# Shaping an antibody interface against a DUF4440 protein

The target is a DUF4440 domain-containing protein from Janthinobacterium: MWKSVSARSCLAAASLAALAACSTSNETAHQQSFSKAPEQLKKQIEHMDEALFGAFNACDVAAFTNYLTPDVEFYHDEGGLMLSADSQAEGLKMRCAEQSKNGELRRELVKASLEVHPIKNYGAVEIGTHNFYRTLPGKPEKLTTVAKFMHIWQQDGKQWRVSRIISYAHSAPN

The starting binder is an antibody Fv: VH: QVQLQESGPGLVKPSETLSLTCTVSGSSINIGSIHWVRQPPGKGLEGLGVISSDDMIFYNSALMSRVTISKDNSKSQVSLKMSSLTAADTAVYYCARKYGFRGMDVWGQGTTVTVSS VL: DIQMTQSPSSLSASLGDRVTISCSASQGVQVQLNWYQQKPDGTVKLLIYYISKLYSGVPSRFSGSGSGTDYTLTISSLQPEDIATYYCQQDLFWRATFGGGTKLEIK

Predicted structure:
């Protein structure tokens, strides 16, 4: 259920001037920390990735959906294009309803592979490799898939939401 | 040239379990997703389920209780098992590959399965 | 699962005719709408994917259109080799569902 768009646009647009004023009050400290801004951004995005996929792994559809923009696009090298957060929520709900038969699916970020870069006046791009583990009923967890991914994160005030999901180059773990 | 070949028994008895395999050649089994599709005599195509390159499995909801799809990477095979067979399960069974953003672009020839006592 | 309804179920047409086949989905399928040709011998081939994109080697007389829940396959000038059954199909949530098929015959 995606409802934060109207509240976000209602709040953020009017008070962005106040945020700009706060930014200017820290200008010298920010220039000194620009060599550190890439690391702080990377830690922020790593935290958001953990939150998003923590919700995915826990089958928490509402929390998962809250980390997506309403118009998110998902590009999957096998599944094709899926538009909207509502479709993402429906797809996750379906997968999670089948867990007793299909087993549990767990996504893991390969932290050493993570790259994060700012997108001026928008947010950030996150690039990396992720692993998928499957736990069939009565069986130990097994690494089944390694894939590459890219996320486009939109920043709206203090909120971060993914607006584009790309998952590709899926292969066996060898 | 990617090729898909279905194999399994042509005749099975009611109440038993159907076991079919789809062998993939000319490409890695993990490039694209593999669908199972059947066609009863004189009727249309019916999707049974799919296994993705990352081993996600999605089933036809009406058949989910009776159908199991699995993959054996070492043999380049995708398997279909269907339990509690009835005469209504008589059909030609196909496997098909969907690659990237396309539809099912490679189909097997199909294998005919008759459910009869 | 998303239901796909095709019409007509069968169709007779003369060589050179413009043929139109309709497909309706029980809910929007976005861009995940494909068309297949099944020859009388059972061979199935992809014709069109993503609503309107011709698969490699498919003659330009085939075209697809539509959006939301309503889609159309058109053959601009019917040829003898077009005798087949045509199916629409969606897989928005990975689960492929097909229309009931349209059997096309030459008068």
């Amino acid at each position: 259920m995606w409802k934060s768009v109207s509240a976000r646009s209602c709040l953020a647009a009017a008070s962005l001037a106040a945020l700009a004023a706060c930014s200017t009050s820290n200008e010298t400290a920010h220039q000194q920390s620009f060599s550190k801004a890439p690391e702080q951004l990377k830690k922020q995005i790593e935290h958001m990735d953990e939150a998003l996929f923590g919700a995915f792994n826990a089958c928490d559809v509402a929390a998962f959906t809250n980390y997506l923009t309403p118009d998110v696009e998902f590009y999957h090298d096998e599944g094709g294009l899926m538009l909207s957060a509502d479709s993402q929520a429906e797809g996750l709900k379906m997968r999670c309803a089948e867990q007793s038969k299909n087993g549990e699916l767990r996504r893991e970020l390969v932290k050493a592979s993570l790259e994060v870069h700012p997108i001026k006046n928008y947010g950030a791009v996150e690039i990396g490799t992720h692993n998928f583990y499957r736990t069939l009923p009565g069986k130990p967890e097994k690494l089944t898939t390694v894939a590459k991914f890219m996320h486009i994160w939109q920043q709206d005030g203090k909120q971060w939401r993914v607006s584009r999901i790309i998952s590709y180059a899926h292969s066996a773990p060898n | 040239q990617v090729q898909l070949q279905e194999s399994g028994p042509g005749l099975v008895k009611p109440s038993e379990t159907l076991s079919l395999t789809c062998t993939v050649s000319g490409s890695s089994i993990n490039i694209g997703s593999i669908h199972w599709v059947r066609q009863p005599p004189g009727k249309g195509l019916e999707g049974l389920g799919v296994i993705s390159s990352d081993d996600m499995i999605f089933y036809n909801s009406a058949l989910m209780s009776r159908v199991t799809i699995s993959k054996d990477n070492s043999k380049s095979q995708v398997s279909l098992k269907m339990s509690s067979l009835t005469a209504a399960d008589t059909a030609v069974y196909y496997c098909a590959r969907k690659y990237g953003f396309r539809g099912m672009d490679v189909w097997g020839q199909g294998t005919t399965v008759t459910v009869s006592s | 699962d998303i239901q796909m309804t095709q019409s007509p179920s069968s169709l007779s047409a003369s060589l050179g005719d413009r043929v139109t086949i309709s497909c309706s989905a029980s809910q929007g399928v976005q861009v995940q709408l494909n068309w297949y040709q099944q020859k009388p011998d059972g061979t199935v081939k992809l014709l069109i994917y993503y609503i309107s994109k011709l698969y490699s080697g498919v003659p330009s007389r085939f075209s697809g259109s539509g959006s939301g829940t309503d889609y159309t396959l058109t053959i601009s000038s019917l040829q003898p080799e077009d005798i087949a059954t045509y199916y629409c199909q969606q897989d928005l949530f990975w689960r492929a569902t097909f229309g009931g098929g349209t059997k096309l015959e030459i008068k």

The site centres on a target loop running from Asp77 to Ser84. Around it lie helical residues from Ser87 to Asn102 and strand residues including Tyr75 and Arg134. Binder residues carry H: or L: for the heavy or light chain, and target residues have no prefix. Numbering is sequential along each chain, with no antibody scheme applied.

All structures here, and all verdicts on whether a mutation helps binding, come from computation rather than measurement. Each variant is compared with the parent sequence, meaning the best design up to that point.

## CDR-H2 and the light-chain loops

What happens when H:Tyr59 to Phe is paired with L:Phe93 to Leu? H:Tyr59 rests against Lys101 and Asn102, while L:Phe93, in CDR-L3, covers Met82, Ser87, Glu90 and Met94.

Result: The modelled interface deteriorates sharply, and the binder cannot be placed reliably. Leucine may cover the patch less well than a flat ring, or the tyrosine hydroxyl may matter. The pair does not separate these possibilities.

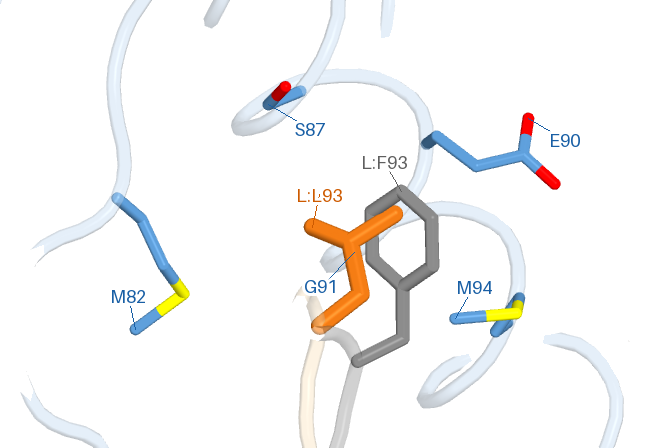
L:Phe93 to Leu beside Met82, Ser87, Glu90 and Met94, with the old side chain gray, the new one orange and target residues blue. Throughout, dashed lines are the polar contacts of just the one model drawn; a bond that most other predictions lack is treated as absent in the text.

How does H:Ser53 to Asp fare? This CDR-H2 serine hydrogen-bonds to Glu78.

Result: The modelled interface deteriorates, and the pose becomes uncertain. Aspartate probably brings unwelcome negative charge next to Glu78, which already has H:Asp54 nearby.

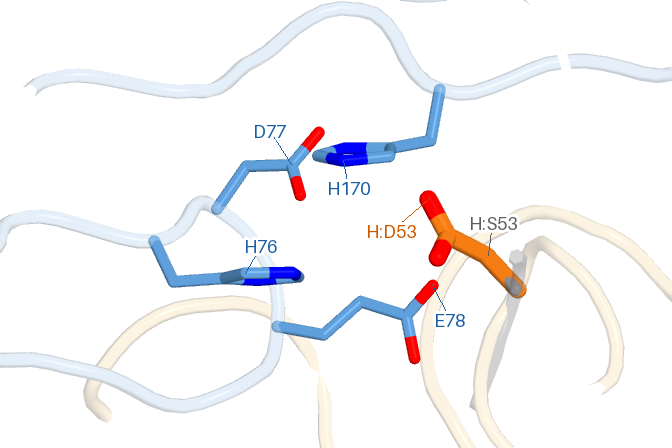
H:Ser53 to Asp near Asp77 and Glu78, with the variant laid onto the parent's pose.

What does L:Tyr55 to His do? The tyrosine sits in CDR-L2 and makes no consistent contact with the target.

Result: Here the modelled interface deteriorates, with no dependable binding pose. The contacts do not explain why.

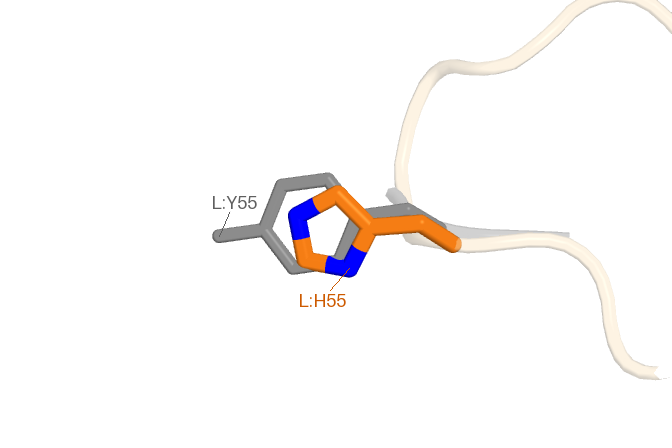
L:Tyr55 to His, with no target residue close enough to be drawn.

## CDR-H3, CDR-L2 and CDR-L3

What follows from H:Gly100 to Ala together with H:Phe101 to Leu? In CDR-H3, the glycine forms a backbone-to-backbone hydrogen bond with Asp77, and the phenylalanine lies against Tyr75 and Gly80.

Result: There is a large deterioration in the modelled interface, and no clear pose emerges. Alanine could restrict a backbone shape that glycine allows, and leucine gives up an aromatic face. Either or both may be responsible.

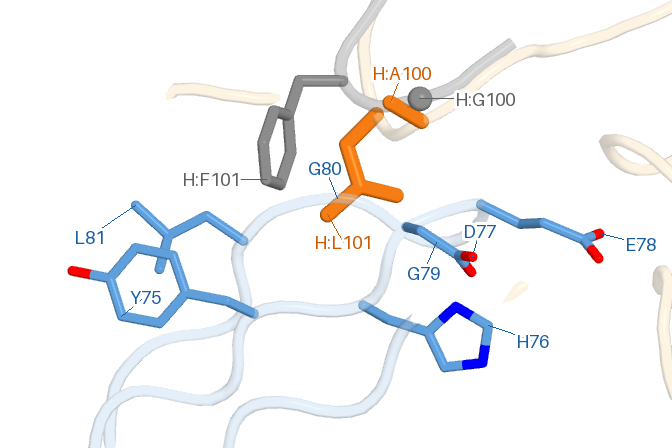
H:Gly100 to Ala and H:Phe101 to Leu beside target residues Tyr75 to Leu81, with the variant laid onto the parent's pose.

What about L:Tyr50 to Met combined with L:Leu92 to Val? L:Tyr50, in CDR-L2, hydrogen-bonds to the backbone of Leu81. L:Leu92, in CDR-L3, only grazes Met82.

Result: The modelled interface deteriorates greatly, leaving the binder's position unresolved. Methionine has no hydroxyl to maintain the hydrogen bond, which is a plausible cause, but the branched valine could also disturb its loop.

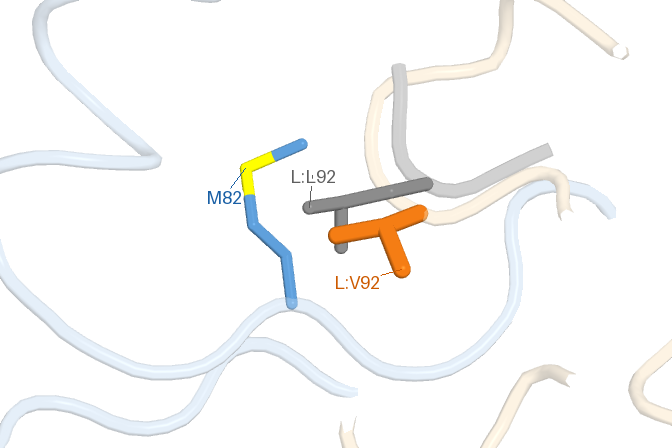
L:Leu92 to Val next to Met82.

What is the effect of L:Arg95 to Met? This CDR-L3 arginine lies along Met94 and forms a salt bridge with Glu98.

Result: The modelled interface deteriorates severely, and no trustworthy pose is found. Methionine keeps a long, flexible side chain but has no charge, so the missing salt bridge is the likely reason.

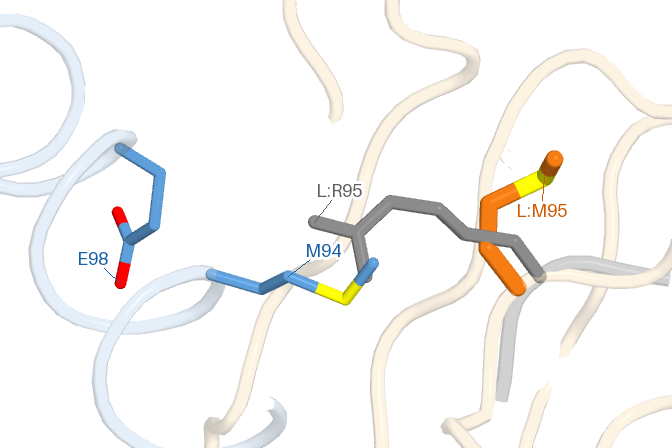
L:Arg95 to Met beside Met94 and Glu98.

## CDR-H2 and CDR-L1

How does the interface respond to H:Ser52 to Tyr? The small CDR-H2 serine makes only glancing contact with Glu78.

Result: The modelled interface improves greatly, and this variant becomes the parent sequence. The tyrosine settles against Glu78. L:Trp94 leaves that residue, gaining contact with Phe74 and a hydrogen bond to the Gly79 backbone. The ring probably fills space that serine leaves empty, without adding charge near the glutamate.

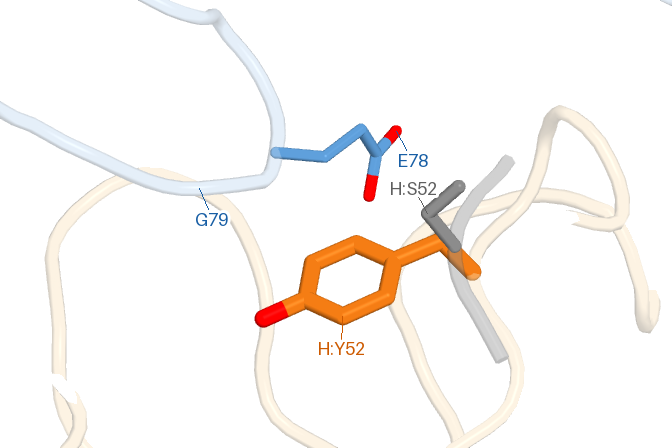
H:Ser52 to Tyr beside Glu78 and Gly79.

What comes of L:Gln30 to Glu? In CDR-L1, the glutamine touches Leu83 and hydrogen-bonds to its backbone and to Ser87.

Result: The modelled interface holds about level, so the parent sequence stays. Glutamate keeps those interactions, adds a hydrogen bond to Ser84 and touches Met82. Serine hydroxyls suit a carboxylate, but the cost of shedding water from a charged group may cancel the benefit.

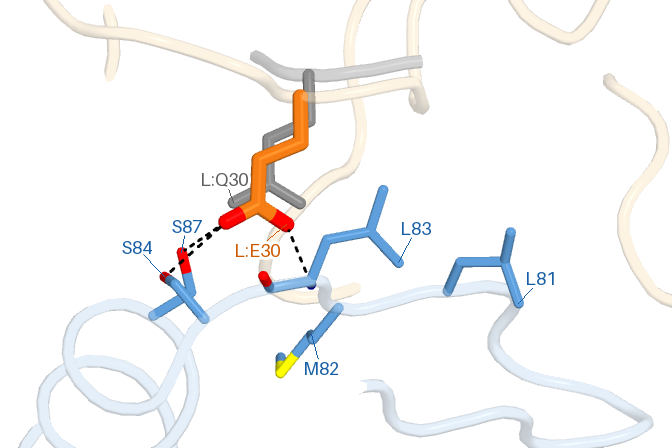
L:Gln30 to Glu among Met82, Leu83, Ser84 and Ser87.

And if L:Gln30 to Glu comes with H:Tyr59 to Trp? The glutamine again starts against Leu83 and Ser87, and the CDR-H2 tyrosine against Lys101 and Asn102.

Result: The modelled interface improves, and both mutations enter the parent sequence. H:Trp59 extends its contacts to Glu98, while L:Glu30 again picks up Ser84. Nearby, H:Met56 gains Asn102 and Arg134, and H:Asp54 loses a hydrogen bond to Thr145. Since the glutamate alone changes little, the broader tryptophan ring is the likelier contributor, although it is not tested by itself.

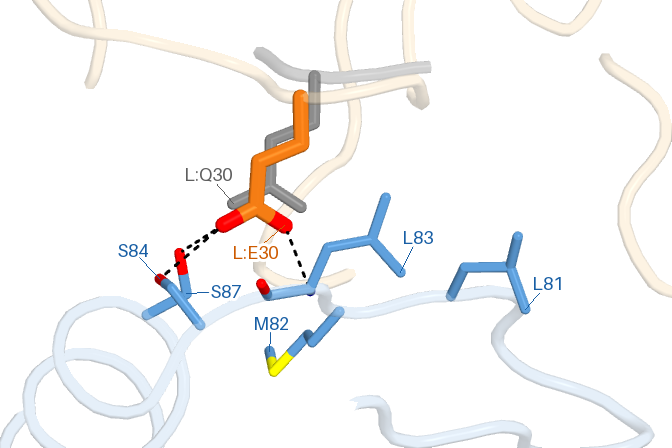
L:Gln30 to Glu in the paired variant, beside Leu83, Ser84 and Ser87.

What does L:Gln27 to Arg change? This CDR-L1 glutamine hydrogen-bonds to Glu90.

Result: The modelled interface is essentially unchanged, and the mutation is not kept. Arginine hydrogen-bonds to Ser87 instead of pairing with Glu90, apparently trading one polar contact for another. A nearby opposite charge does not guarantee a salt bridge.

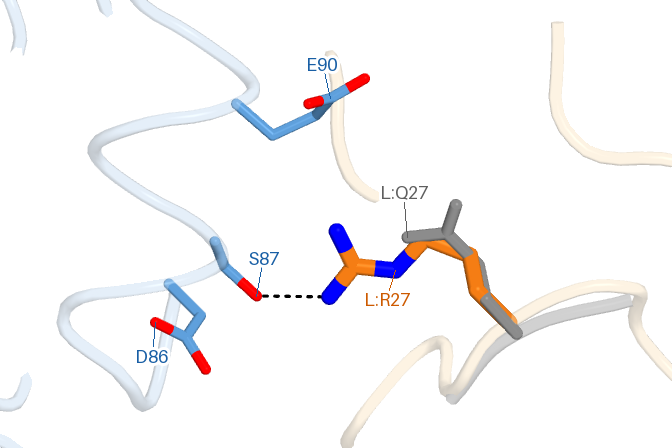
L:Gln27 to Arg near Asp86, Ser87 and Glu90.

How does the same substitution fare further along CDR-L1, as L:Gln32 to Arg? The glutamine hydrogen-bonds to the backbone of Gly79.

Result: The modelled interface improves, and the arginine joins the parent sequence. It bonds to the backbone of both Gly79 and Leu81, while L:Trp94 trades Phe74 and His76 for Met82. Arginine's reach and multiple hydrogen-bond donors likely suit the loop's carbonyl oxygens.

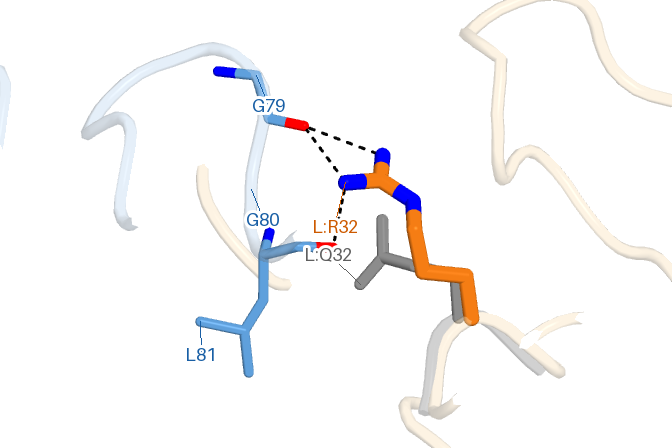
L:Gln32 to Arg beside Gly79, Gly80 and Leu81.

## CDR-L3 and the surrounding loops

What happens with L:Arg95 to Ala? In the current parent sequence, the arginine still touches Met94 and pairs with Glu98.

Result: The modelled interface deteriorates heavily. Alanine makes no lasting target contact, H:Phe101 loses Tyr75 and Leu81, and L:Gln27 loses Glu90. New contacts from H:Phe58 and L:Leu92 do not compensate. The arginine may help seat the wider interface as well as supplying a salt bridge.

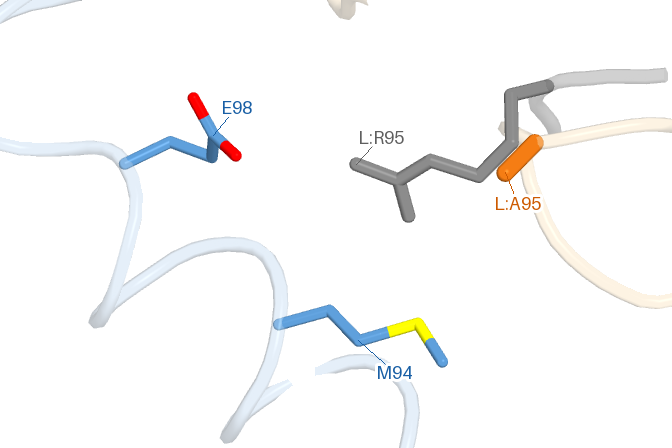
L:Arg95 to Ala near Met94 and Glu98.

What if H:Phe58 to Tyr accompanies L:Tyr50 to Phe? H:Phe58, in CDR-H2, just brushes Glu98. L:Tyr50 lies against Leu81 and hydrogen-bonds to its backbone.

Result: This pair makes the modelled interface deteriorate. H:Tyr58 remains marginal, L:Phe50 loses the hydrogen bond and most of its contact with Leu81, and H:Asp54 loses its bond to Arg134. Removing the L:Tyr50 hydroxyl is the more apparent cause, though neither mutation is isolated.

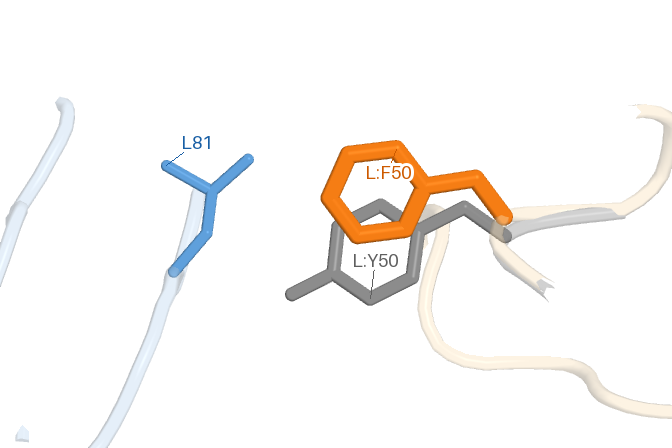
L:Tyr50 to Phe beside Leu81, with the parent binder laid onto the new pose.

How does a bulky ring fare in L:Arg95 to Trp? It replaces the side chain that spans Met94 and Glu98.

Result: The modelled interface deteriorates by a wide margin. Tryptophan finds no stable partner, and H:Phe101 and L:Gln27 lose the same contacts as with alanine, despite gains at H:Lys98 and L:Trp94. Flexible, small and aromatic replacements all fare poorly, which points to the positive charge they all lack.

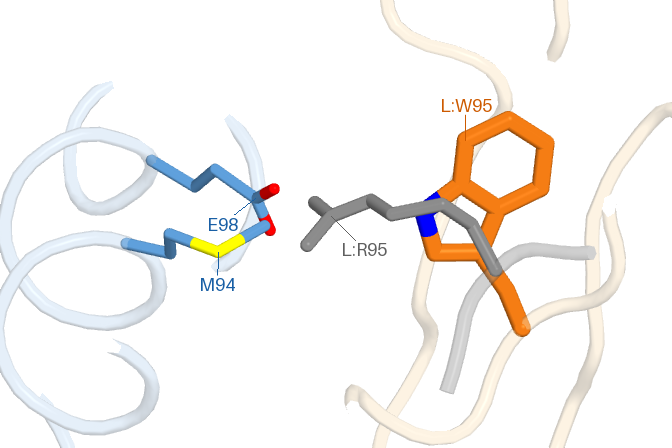
L:Arg95 to Trp near Met94 and Glu98.

What does L:Gln27 to Arg do alongside L:Trp94 to Leu? The glutamine bonds to Glu90, and the CDR-L3 tryptophan rests on Met82.

Result: The modelled interface stays much the same, and the parent sequence is retained. L:Arg27 again turns to Ser87, and L:Leu94 contacts Gly79. As the arginine alone also makes little difference, position L:94 seems to tolerate a smaller hydrophobic side chain.

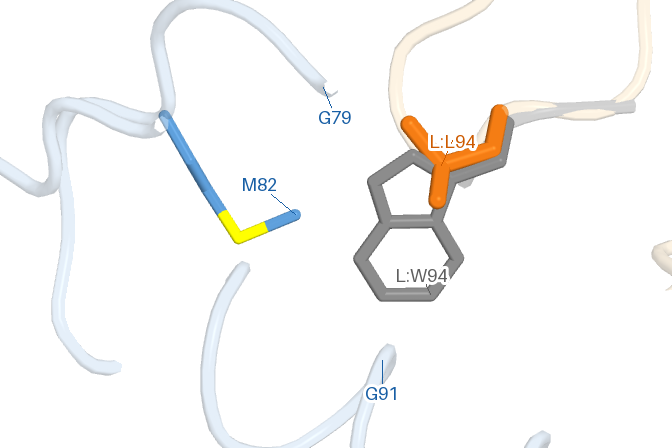
L:Trp94 to Leu near Gly79, Met82 and Gly91.

## The whole interface

The best design carries H:Ser52 to Tyr, H:Tyr59 to Trp, L:Gln30 to Glu and L:Gln32 to Arg. Its modelled interface improves greatly on the starting one, and its pose is predicted with confidence.

Its sequence is: VH: QVQLQESGPGLVKPSETLSLTCTVSGSSINIGSIHWVRQPPGKGLEGLGVIYSDDMIFWNSALMSRVTISKDNSKSQVSLKMSSLTAADTAVYYCARKYGFRGMDVWGQGTTVTVSS VL: DIQMTQSPSSLSASLGDRVTISCSASQGVEVRLNWYQQKPDGTVKLLIYYISKLYSGVPSRFSGSGSGTDYTLTISSLQPEDIATYYCQQDLFWRATFGGGTKLEIK

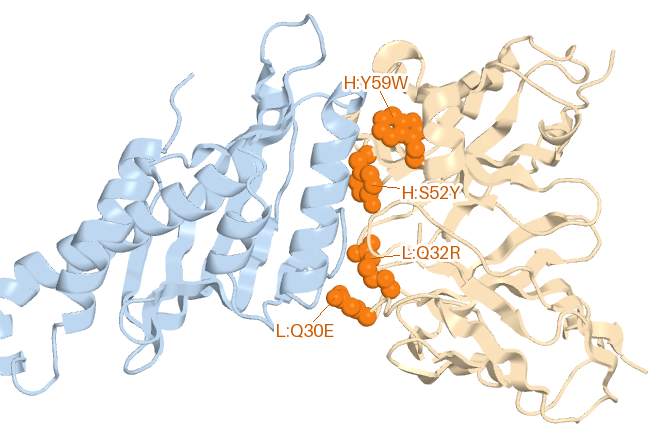
The final complex, with the target pale blue, the binder pale orange and side chains that differ from the start shown as orange spheres.

The predictions favor a binder that grips both the target's central loop and the helical surface beside it. At the loop, they favor tyrosine at H:52 against Glu78 and Gly79, neutral serine at H:53, and arginine at L:32 to engage the backbone. L:Tyr50, H:Gly100 and H:Phe101 also look worth keeping, though their evidence comes from paired mutations.

On the helical side, the clearest predicted requirement is arginine at L:95, opposite Glu98. Broad aromatic rings appear to suit H:59, where tryptophan spans Glu98, Lys101 and Asn102, and L:93, where phenylalanine covers the patch from Met82 to Met94. Both inferences also rest on paired mutations.

There is more freedom at L:27 (glutamine or arginine), L:30 (glutamine or glutamate) and L:94 (tryptophan or leucine). The predictions argue against adding negative charge beside Glu78, removing the positive charge at L:95, or assuming that a residue without target contacts, such as L:Tyr55, can be changed freely.